# Fitting a nanobody to a bacterial PDZ protein

How can a binder cover oily aromatic rings while also satisfying nearby charges and backbone hydrogen-bonding groups? That is the problem posed by this site on a PDZ domain-containing protein from Tenuibacillus multivorans. All structures and changes in binding described here come from computation, and none has been confirmed by measurement.

Target: MAFGTYQFMTNLKRVLEDGEDLRPTFWKSWLGFSHSSVRVEKGSKVRGIKEGTPAEKAGIDKGDVITGVNGKQVESFQDLERMITTSEVGEILTLTIDRNGTEGDVRCETVPYPVEYRKKVEW

Starting nanobody: QVQLQESGGGLVQAGGSLTLSCAVSGLVFIPDAVGWFRQAPGKEREFVAAIIAGSGNTYYTDSVKGRFTISRDNAKNTVFLQMNSLKPEDTAVYYCAARLPLFNDDVDEEEDYQYWGQGTQVTVSS

A model of the two together, with the target as the first chain:
Amino acid sequence: MAFGTYQFMTNLKRVLEDGEDLRPTFWKSWLGFSHSSVRVEKGSKVRGIKEGTPAEKAGIDKGDVITGVNGKQVESFQDLERMITTSEVGEILTLTIDRNGTEGDVRCETVPYPVEYRKKVEW
Amino acid sequence: QVQLQESGGGLVQAGGSLTLSCAVSGLVFIPDAVGWFRQAPGKEREFVAAIIAGSGNTYYTDSVKGRFTISRDNAKNTVFLQMNSLKPEDTAVYYCAARLPLFNDDVDEEEDYQYWGQGTQVTVSS
């Protein structure tokens, strides 16, 4: 067992040293909103909210700009998407939200990322 | 890394035809819509056409209805824009864009699209 564990850790180190971050390929968690940083200088703006999700229950609205997660600044769509999807299922995230120029925090508990939204390797 | 790559642009005479292609590559969520937008010199970028992934429903801006057809080949992860009866006012850079599930049917808002290609120039001469 010691050799197998060593080989696993060596393989992980090699992937990280080659500049590939596999964390986005392990999409664990989701909050139930769609977002975009088009025409947003910093952060990512909520574009849609699915009924019955933590985002809806937390009172997140279309047009909110997410500027932070757990005190860490959100720069863009990709940044926010990574922060949410790589979190643990059931983790409570504190989102910093700019709503019409007023900033506030909203707490959301993540749920599993929907398998039906995952793309096959080629699409 | 998600990439959208447009191809098929060029110079064409008025009344002519072009087919634009948009190849989607990389590890991504399944987009719920793929759209085409265009930007003419000195103008704001505008919606042209979109296709909804699930339903296959297509949507067009009024100025291209009956002349442009959007379609897809899921086996090749490619979306096409067939442009017929081209007019000088169709001259623009054409952008392919993809959006993640939005949970509504409004496909013409460019702010809803997270992934964008680099654009391909279409020039229609009189």

Numbering runs sequentially along each chain, without an antibody scheme. Edited residues are always the binder's, and the partners they touch are the target's. Initially, the nanobody's CDR1 loop meets target Trp27, Tyr117 and Lys119, while CDR3 spans Phe77, the strands around Ser34 and Arg47, and Arg39. Each candidate is built on, and compared with, the best design so far.

## 1. What does P31D/P101S/E109Q do?

Pro31 has no steady contact, Pro101 packs against Tyr117 and hydrogen-bonds to Ser34 through its backbone, and Glu109 grazes Arg47.

Prediction: Binding is expected to weaken, and no reliable pose emerges. Losing the prolines may loosen the loops, but the edits cannot be separated.

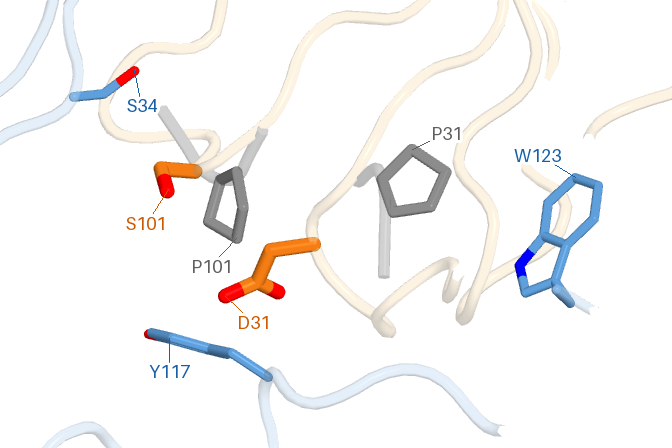
P101S and P31D overlaid on the earlier pose near target Ser34, Tyr117 and Trp123, with old side chains gray, new ones orange and target residues blue. Here and below, any dashes link polar atoms that lie close in one sampled model; the description keeps to bonds found in a majority of the models.

## 2. How does G26Y/F29L fare?

In CDR1, Gly26 brushes Lys119 and Phe29 rests on Trp27.

Prediction: Predicted affinity rises, and both edits are kept. Tyr26 lies against Lys119, while Leu29 touches Trp27 and target Tyr113, although binder Pro101 loses its bond to Ser34. Broader nonpolar contact may explain the gain.

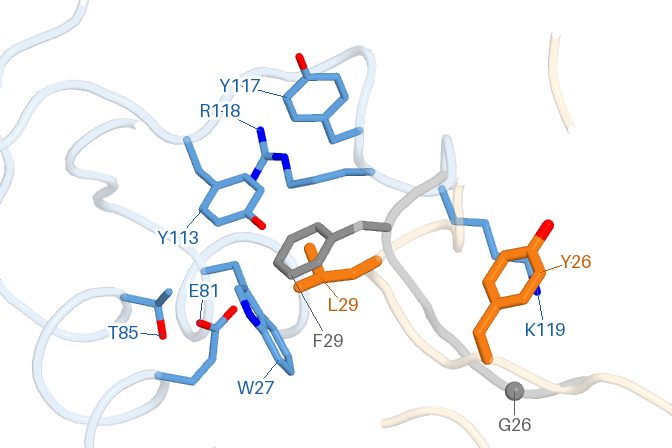
G26Y/F29L near target Trp27, Tyr113 and Lys119.

## 3. What follows from P101L/F103S?

Pro101 contacts Tyr117, and Phe103 nestles among Trp30, Gly48, Ile49, Lys50 and Tyr117.

Prediction: The candidate comes out behind, with its placement uncertain. A small, polar serine probably cannot fill the ring's space, though losing the proline may also matter.

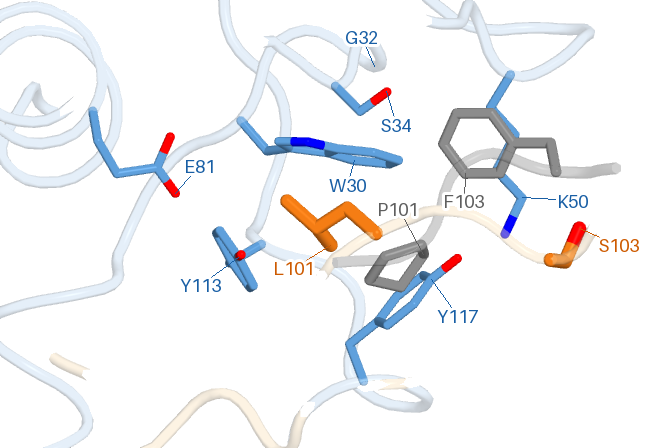
P101L/F103S near target Trp30, Lys50 and Tyr117.

## 4. What about Y115R?

Tyr115, in CDR3, leans on Phe77.

Prediction: Predicted affinity falls sharply, and no dependable pose remains. A flexible, charged arginine is likely a poor substitute for ring-against-ring packing.

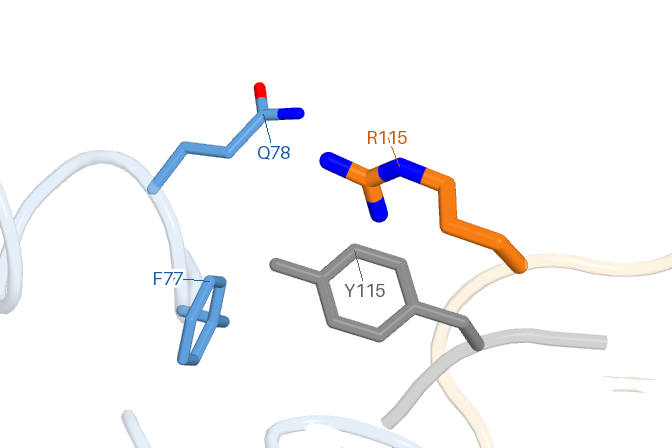
Y115R beside target Phe77 and Gln78.

## 5. What does E109F change?

Glu109, in CDR3, currently has no lasting partner.

Prediction: This edit is expected to hurt, and it leaves the pose unresolved. The contacts offer no explanation, though an acid may suit this positively charged neighborhood better than a ring.

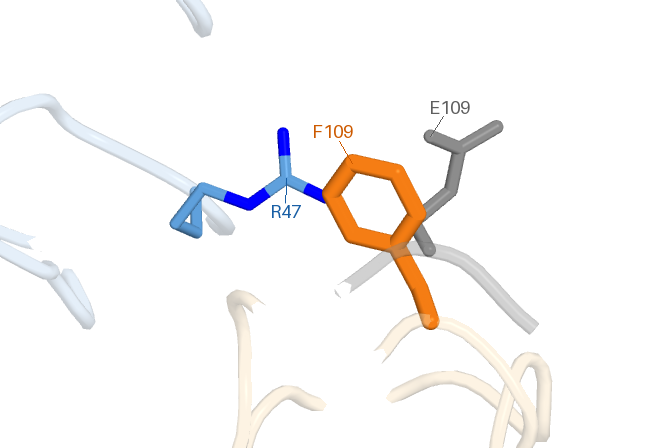
E109F near target Arg47.

## 6. How does A53L/L102N compare?

Ala53, in CDR2, makes no steady contact, and Leu102 packs against Arg47.

Prediction: Predicted binding is stronger, so both edits carry forward. Asn102 hydrogen-bonds to Ser34, while Leu53 still has no partner. Binder Phe103 also reaches Phe33, and binder Glu109 forms a salt bridge with Arg47. An amide plausibly suits this polar strand, but neither edit is tested alone.

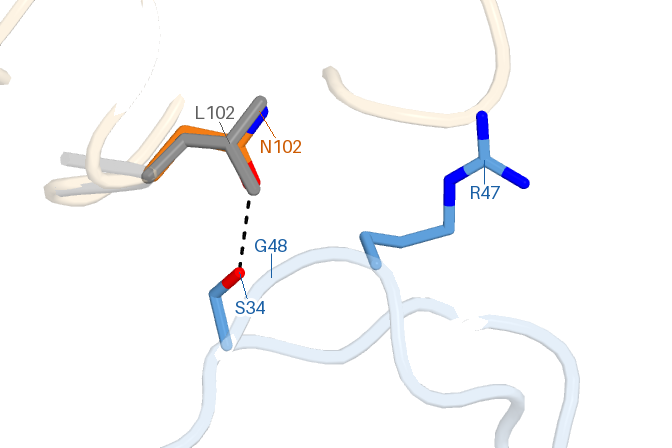
L102N near target Ser34, Arg47 and Gly48.

## 7. What is the effect of V28I?

Val28 touches Trp27 and Arg118 and shares a backbone hydrogen bond with Lys119.

Prediction: Predicted affinity is essentially unchanged, and the edit is set aside. Ile28 keeps these contacts and adds Arg23, suggesting that either branched side chain serves.

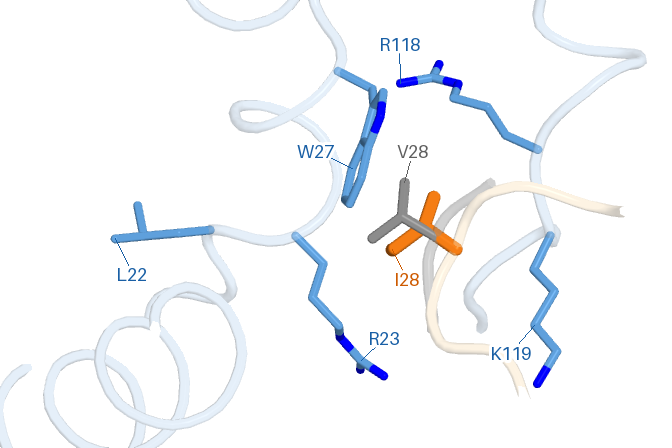
V28I near target Arg23, Trp27, Arg118 and Lys119.

## 8. What happens with L100A?

Leu100, in CDR3, sits against Phe77.

Prediction: Predicted affinity is lower. Ala100 scarcely reaches the ring, and binder Leu29 loses target Tyr113. New contacts elsewhere in CDR3 apparently cannot make up for the missing nonpolar bulk.

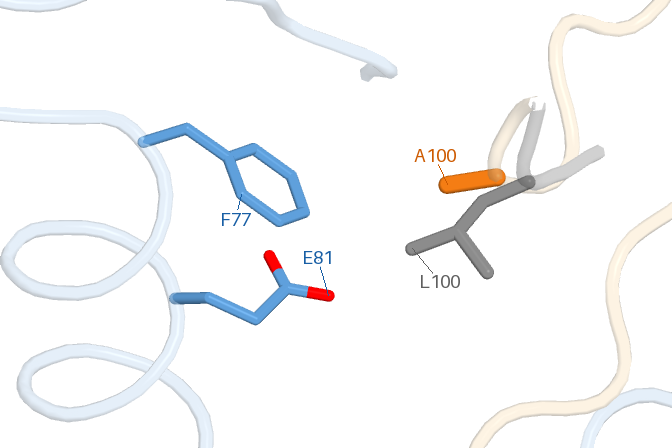
L100A near target Phe77 and Glu81.

## 9. Where does L27F lead?

Leu27, in CDR1, only skims Lys119.

Prediction: The candidate comes out level and is not adopted. Phe27 packs against Phe8 and its backbone hydrogen-bonds to Arg23, so added contacts need not raise predicted affinity.

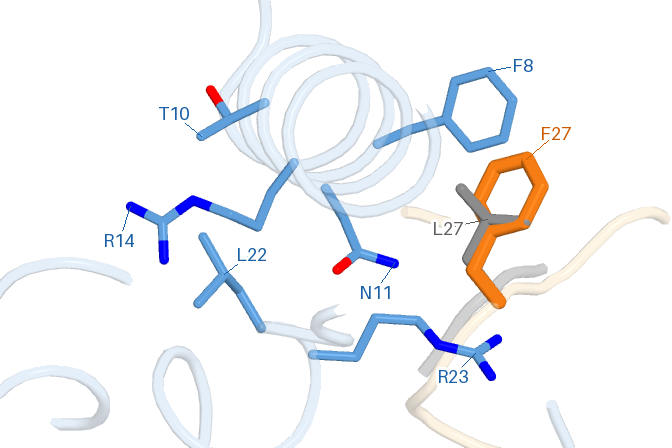
L27F near target Phe8 and Arg23.

## 10. What does Y26F/E110G/Y113L do?

Tyr26 packs against Lys119, Glu110 forms a salt bridge with Arg39, and binder Tyr113 lightly touches Val38.

Prediction: Predicted binding is much weaker. Phe26 loses Lys119, while Gly110 and Leu113 merely graze the target. The binder's Leu100, Asn102 and Glu109 lose their partners too, suggesting a wider CDR3 disturbance that cannot be assigned to one edit.

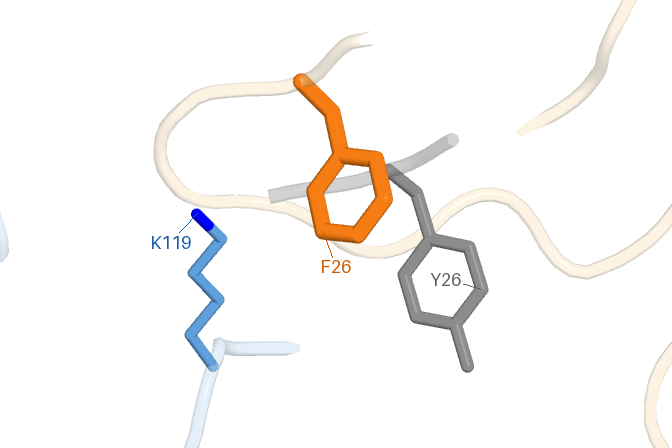
Y26F beside target Lys119.

## 11. What about E110L?

Glu110 pairs its charge with Arg39.

Prediction: The edit is expected to help and is kept. Leu110 only brushes Val38 and Arg39, which hardly explains the gain. The salt bridge may have done little to repay the cost of drawing its charges out of water.

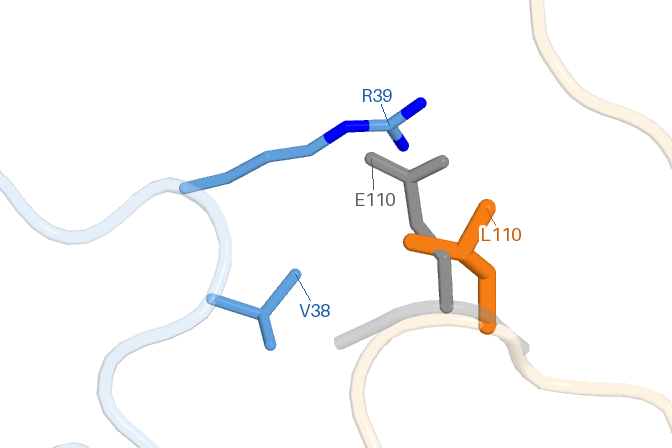
E110L near target Val38 and Arg39.

## 12. How does V28I/L100H fare?

Val28 contacts Trp27, Arg118 and Lys119, and Leu100 contacts Phe77.

Prediction: Predicted affinity falls. Ile28 again adds Arg23, and His100 still meets Phe77. Because V28I alone was neutral earlier, the more polar histidine is the likelier cause.

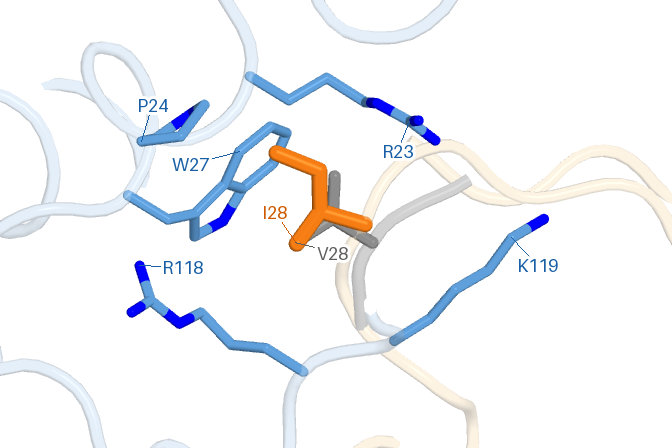
V28I near target Arg23, Trp27, Arg118 and Lys119.

## 13. What follows from V28I/L29F/N104D?

Val28 retains the same partners, Leu29 touches Trp27 and target Tyr113, and Asn104 in CDR3 has no steady contact.

Prediction: The candidate comes out ahead and becomes the best design so far. Ile28 keeps Trp27 and Lys119 but loses Arg118, the restored Phe29 adds Thr85, and Asp104 remains unpaired. The larger ring or the added negative charge could contribute. Phenylalanine's return also hints that Tyr26 drove the gain in candidate 2.

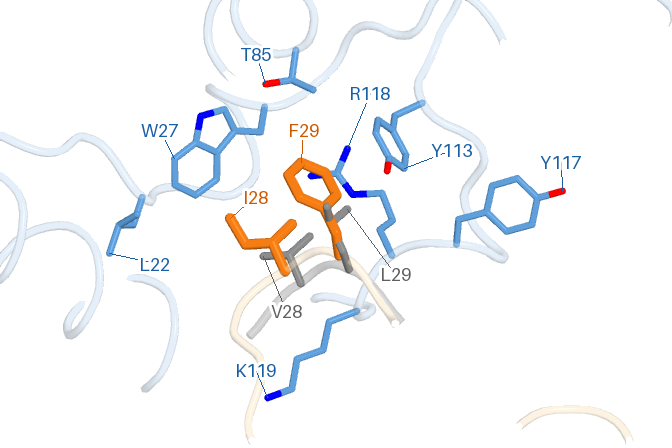
V28I/L29F near target Trp27, Thr85, Tyr113 and Lys119.

## 14. What does I30R/N102Y change?

Ile30 bonds to the Tyr117 backbone and packs along Tyr117, Arg118 and Lys119. Asn102 hydrogen-bonds to Ser34.

Prediction: Predicted affinity drops steeply. Arg30 contacts Trp123 instead, and Tyr102 lies against Ser34 and Gly48, bonding to the Arg47 backbone. Binder Phe103 loses Phe33 and Gly48. Charge repulsion at position 30 or crowding at 102 could be responsible.

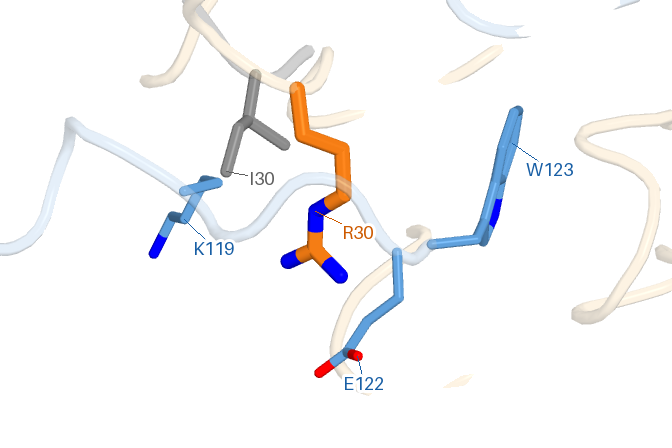
I30R near target Lys119, Glu122 and Trp123, with the old binder overlaid on the new pose.

## 15. How does I52R/L100H compare?

Ile52, in CDR2, has no steady partner, while Leu100 touches Phe77.

Prediction: Predicted binding stays about the same, and neither edit is kept. Arg52 finds no partner and His100 touches both Phe77 and Trp27, but binder Phe29 and Ile30 lose some packing. Gains and losses may cancel.

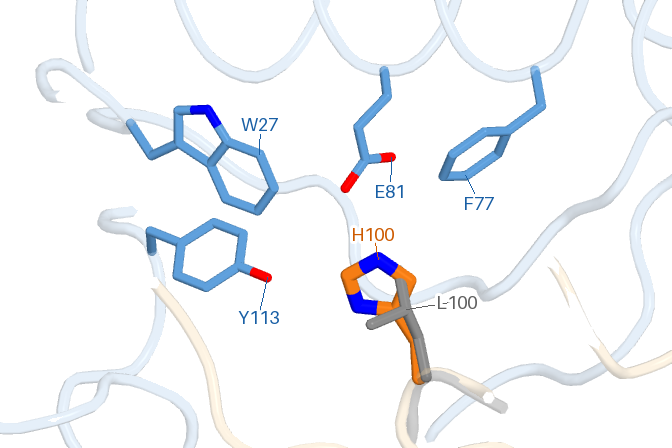
L100H near target Trp27 and Phe77.

## 16. What happens with Y26G/I52R?

Tyr26 now only grazes Lys119, and Ile52 has no lasting contact.

Prediction: This pair is expected to hurt. Neither new residue engages the target, and binder Phe29 loses Thr85 and target Tyr113. Tyr26 may help shape CDR1, although its effect is not isolated.

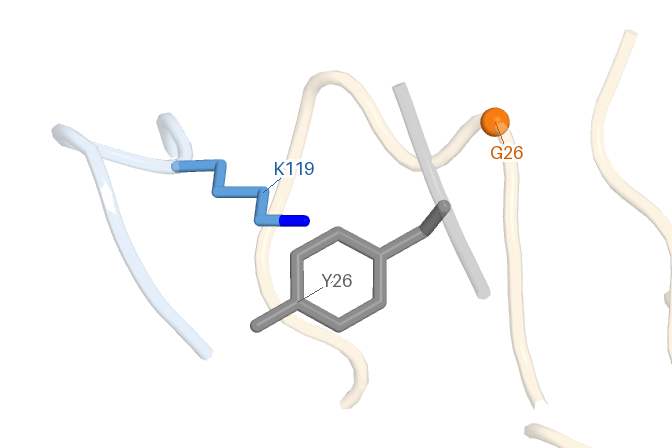
Y26G beside target Lys119.

## 17. Where does Y26G/N57S/L100H lead?

Tyr26 brushes Lys119, Asn57 in CDR2 has no steady partner, and Leu100 rests on Phe77.

Prediction: The candidate falls far behind in the prediction. Gly26 and Ser57 make no steady contact, His100 retains Phe77, and binder Phe29 loses Thr85. Costs at positions 26 and 100 may add up, but N57S could contribute too.

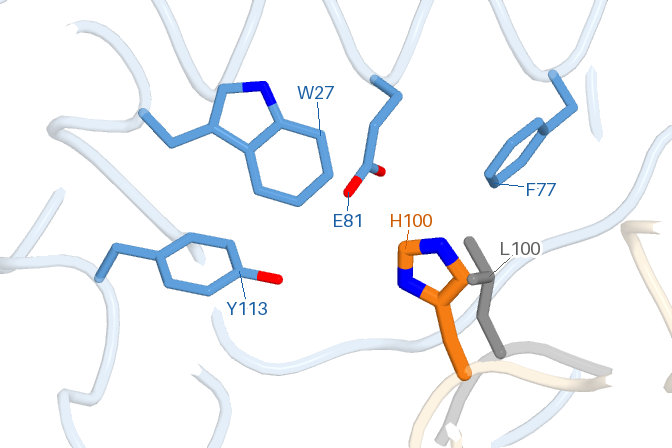
L100H near target Trp27 and Phe77.

## What this target wants

Candidate 13 is the best overall, with a confidently modelled interface and far stronger predicted binding than the start. It carries G26Y/V28I/A53L/L102N/N104D/E110L.

Final nanobody: QVQLQESGGGLVQAGGSLTLSCAVSYLIFIPDAVGWFRQAPGKEREFVAAIILGSGNTYYTDSVKGRFTISRDNAKNTVFLQMNSLKPEDTAVYYCAARLPNFDDDVDELEDYQYWGQGTQVTVSS

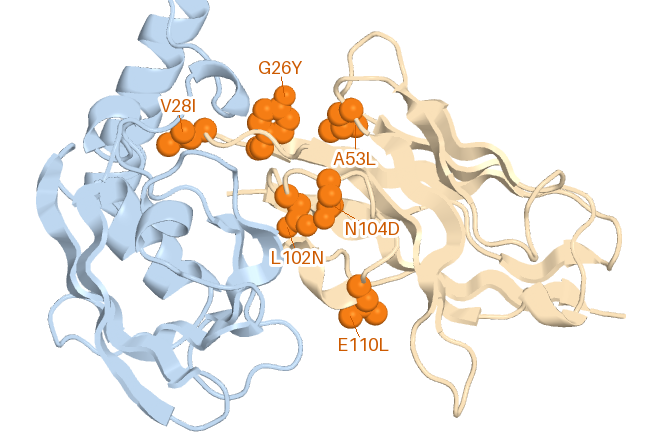
The final complex, with the target pale blue, the binder pale orange and side chains that differ from the start as orange spheres.

In CDR1, the predictions favor tyrosine at 26 and nonpolar residues at 28 to 30. These cover target Trp27 and pair with the backbone of Tyr117 and Lys119.

In CDR3, they favor Leu100 and Tyr115 against target Phe77, Pro101 against Tyr117, and an aromatic at 103 between Trp30, Ile49 and Tyr117. Polar contacts complete the modelled interface: binder Asn102 bonds to Ser34, Gln114 to the His35 backbone, and Glu111 and Asp112 pair with Arg47, though the last three were never varied. Beside target Arg39, leucine at 110 is preferred to glutamate.

The predictions argue against alanine at 100, phenylalanine at 109 and arginine at 115. With less certainty, since these edits came in groups, they also discourage glycine at 26, arginine at 30, histidine at 100, tyrosine at 102 and replacing Pro101 or Phe103.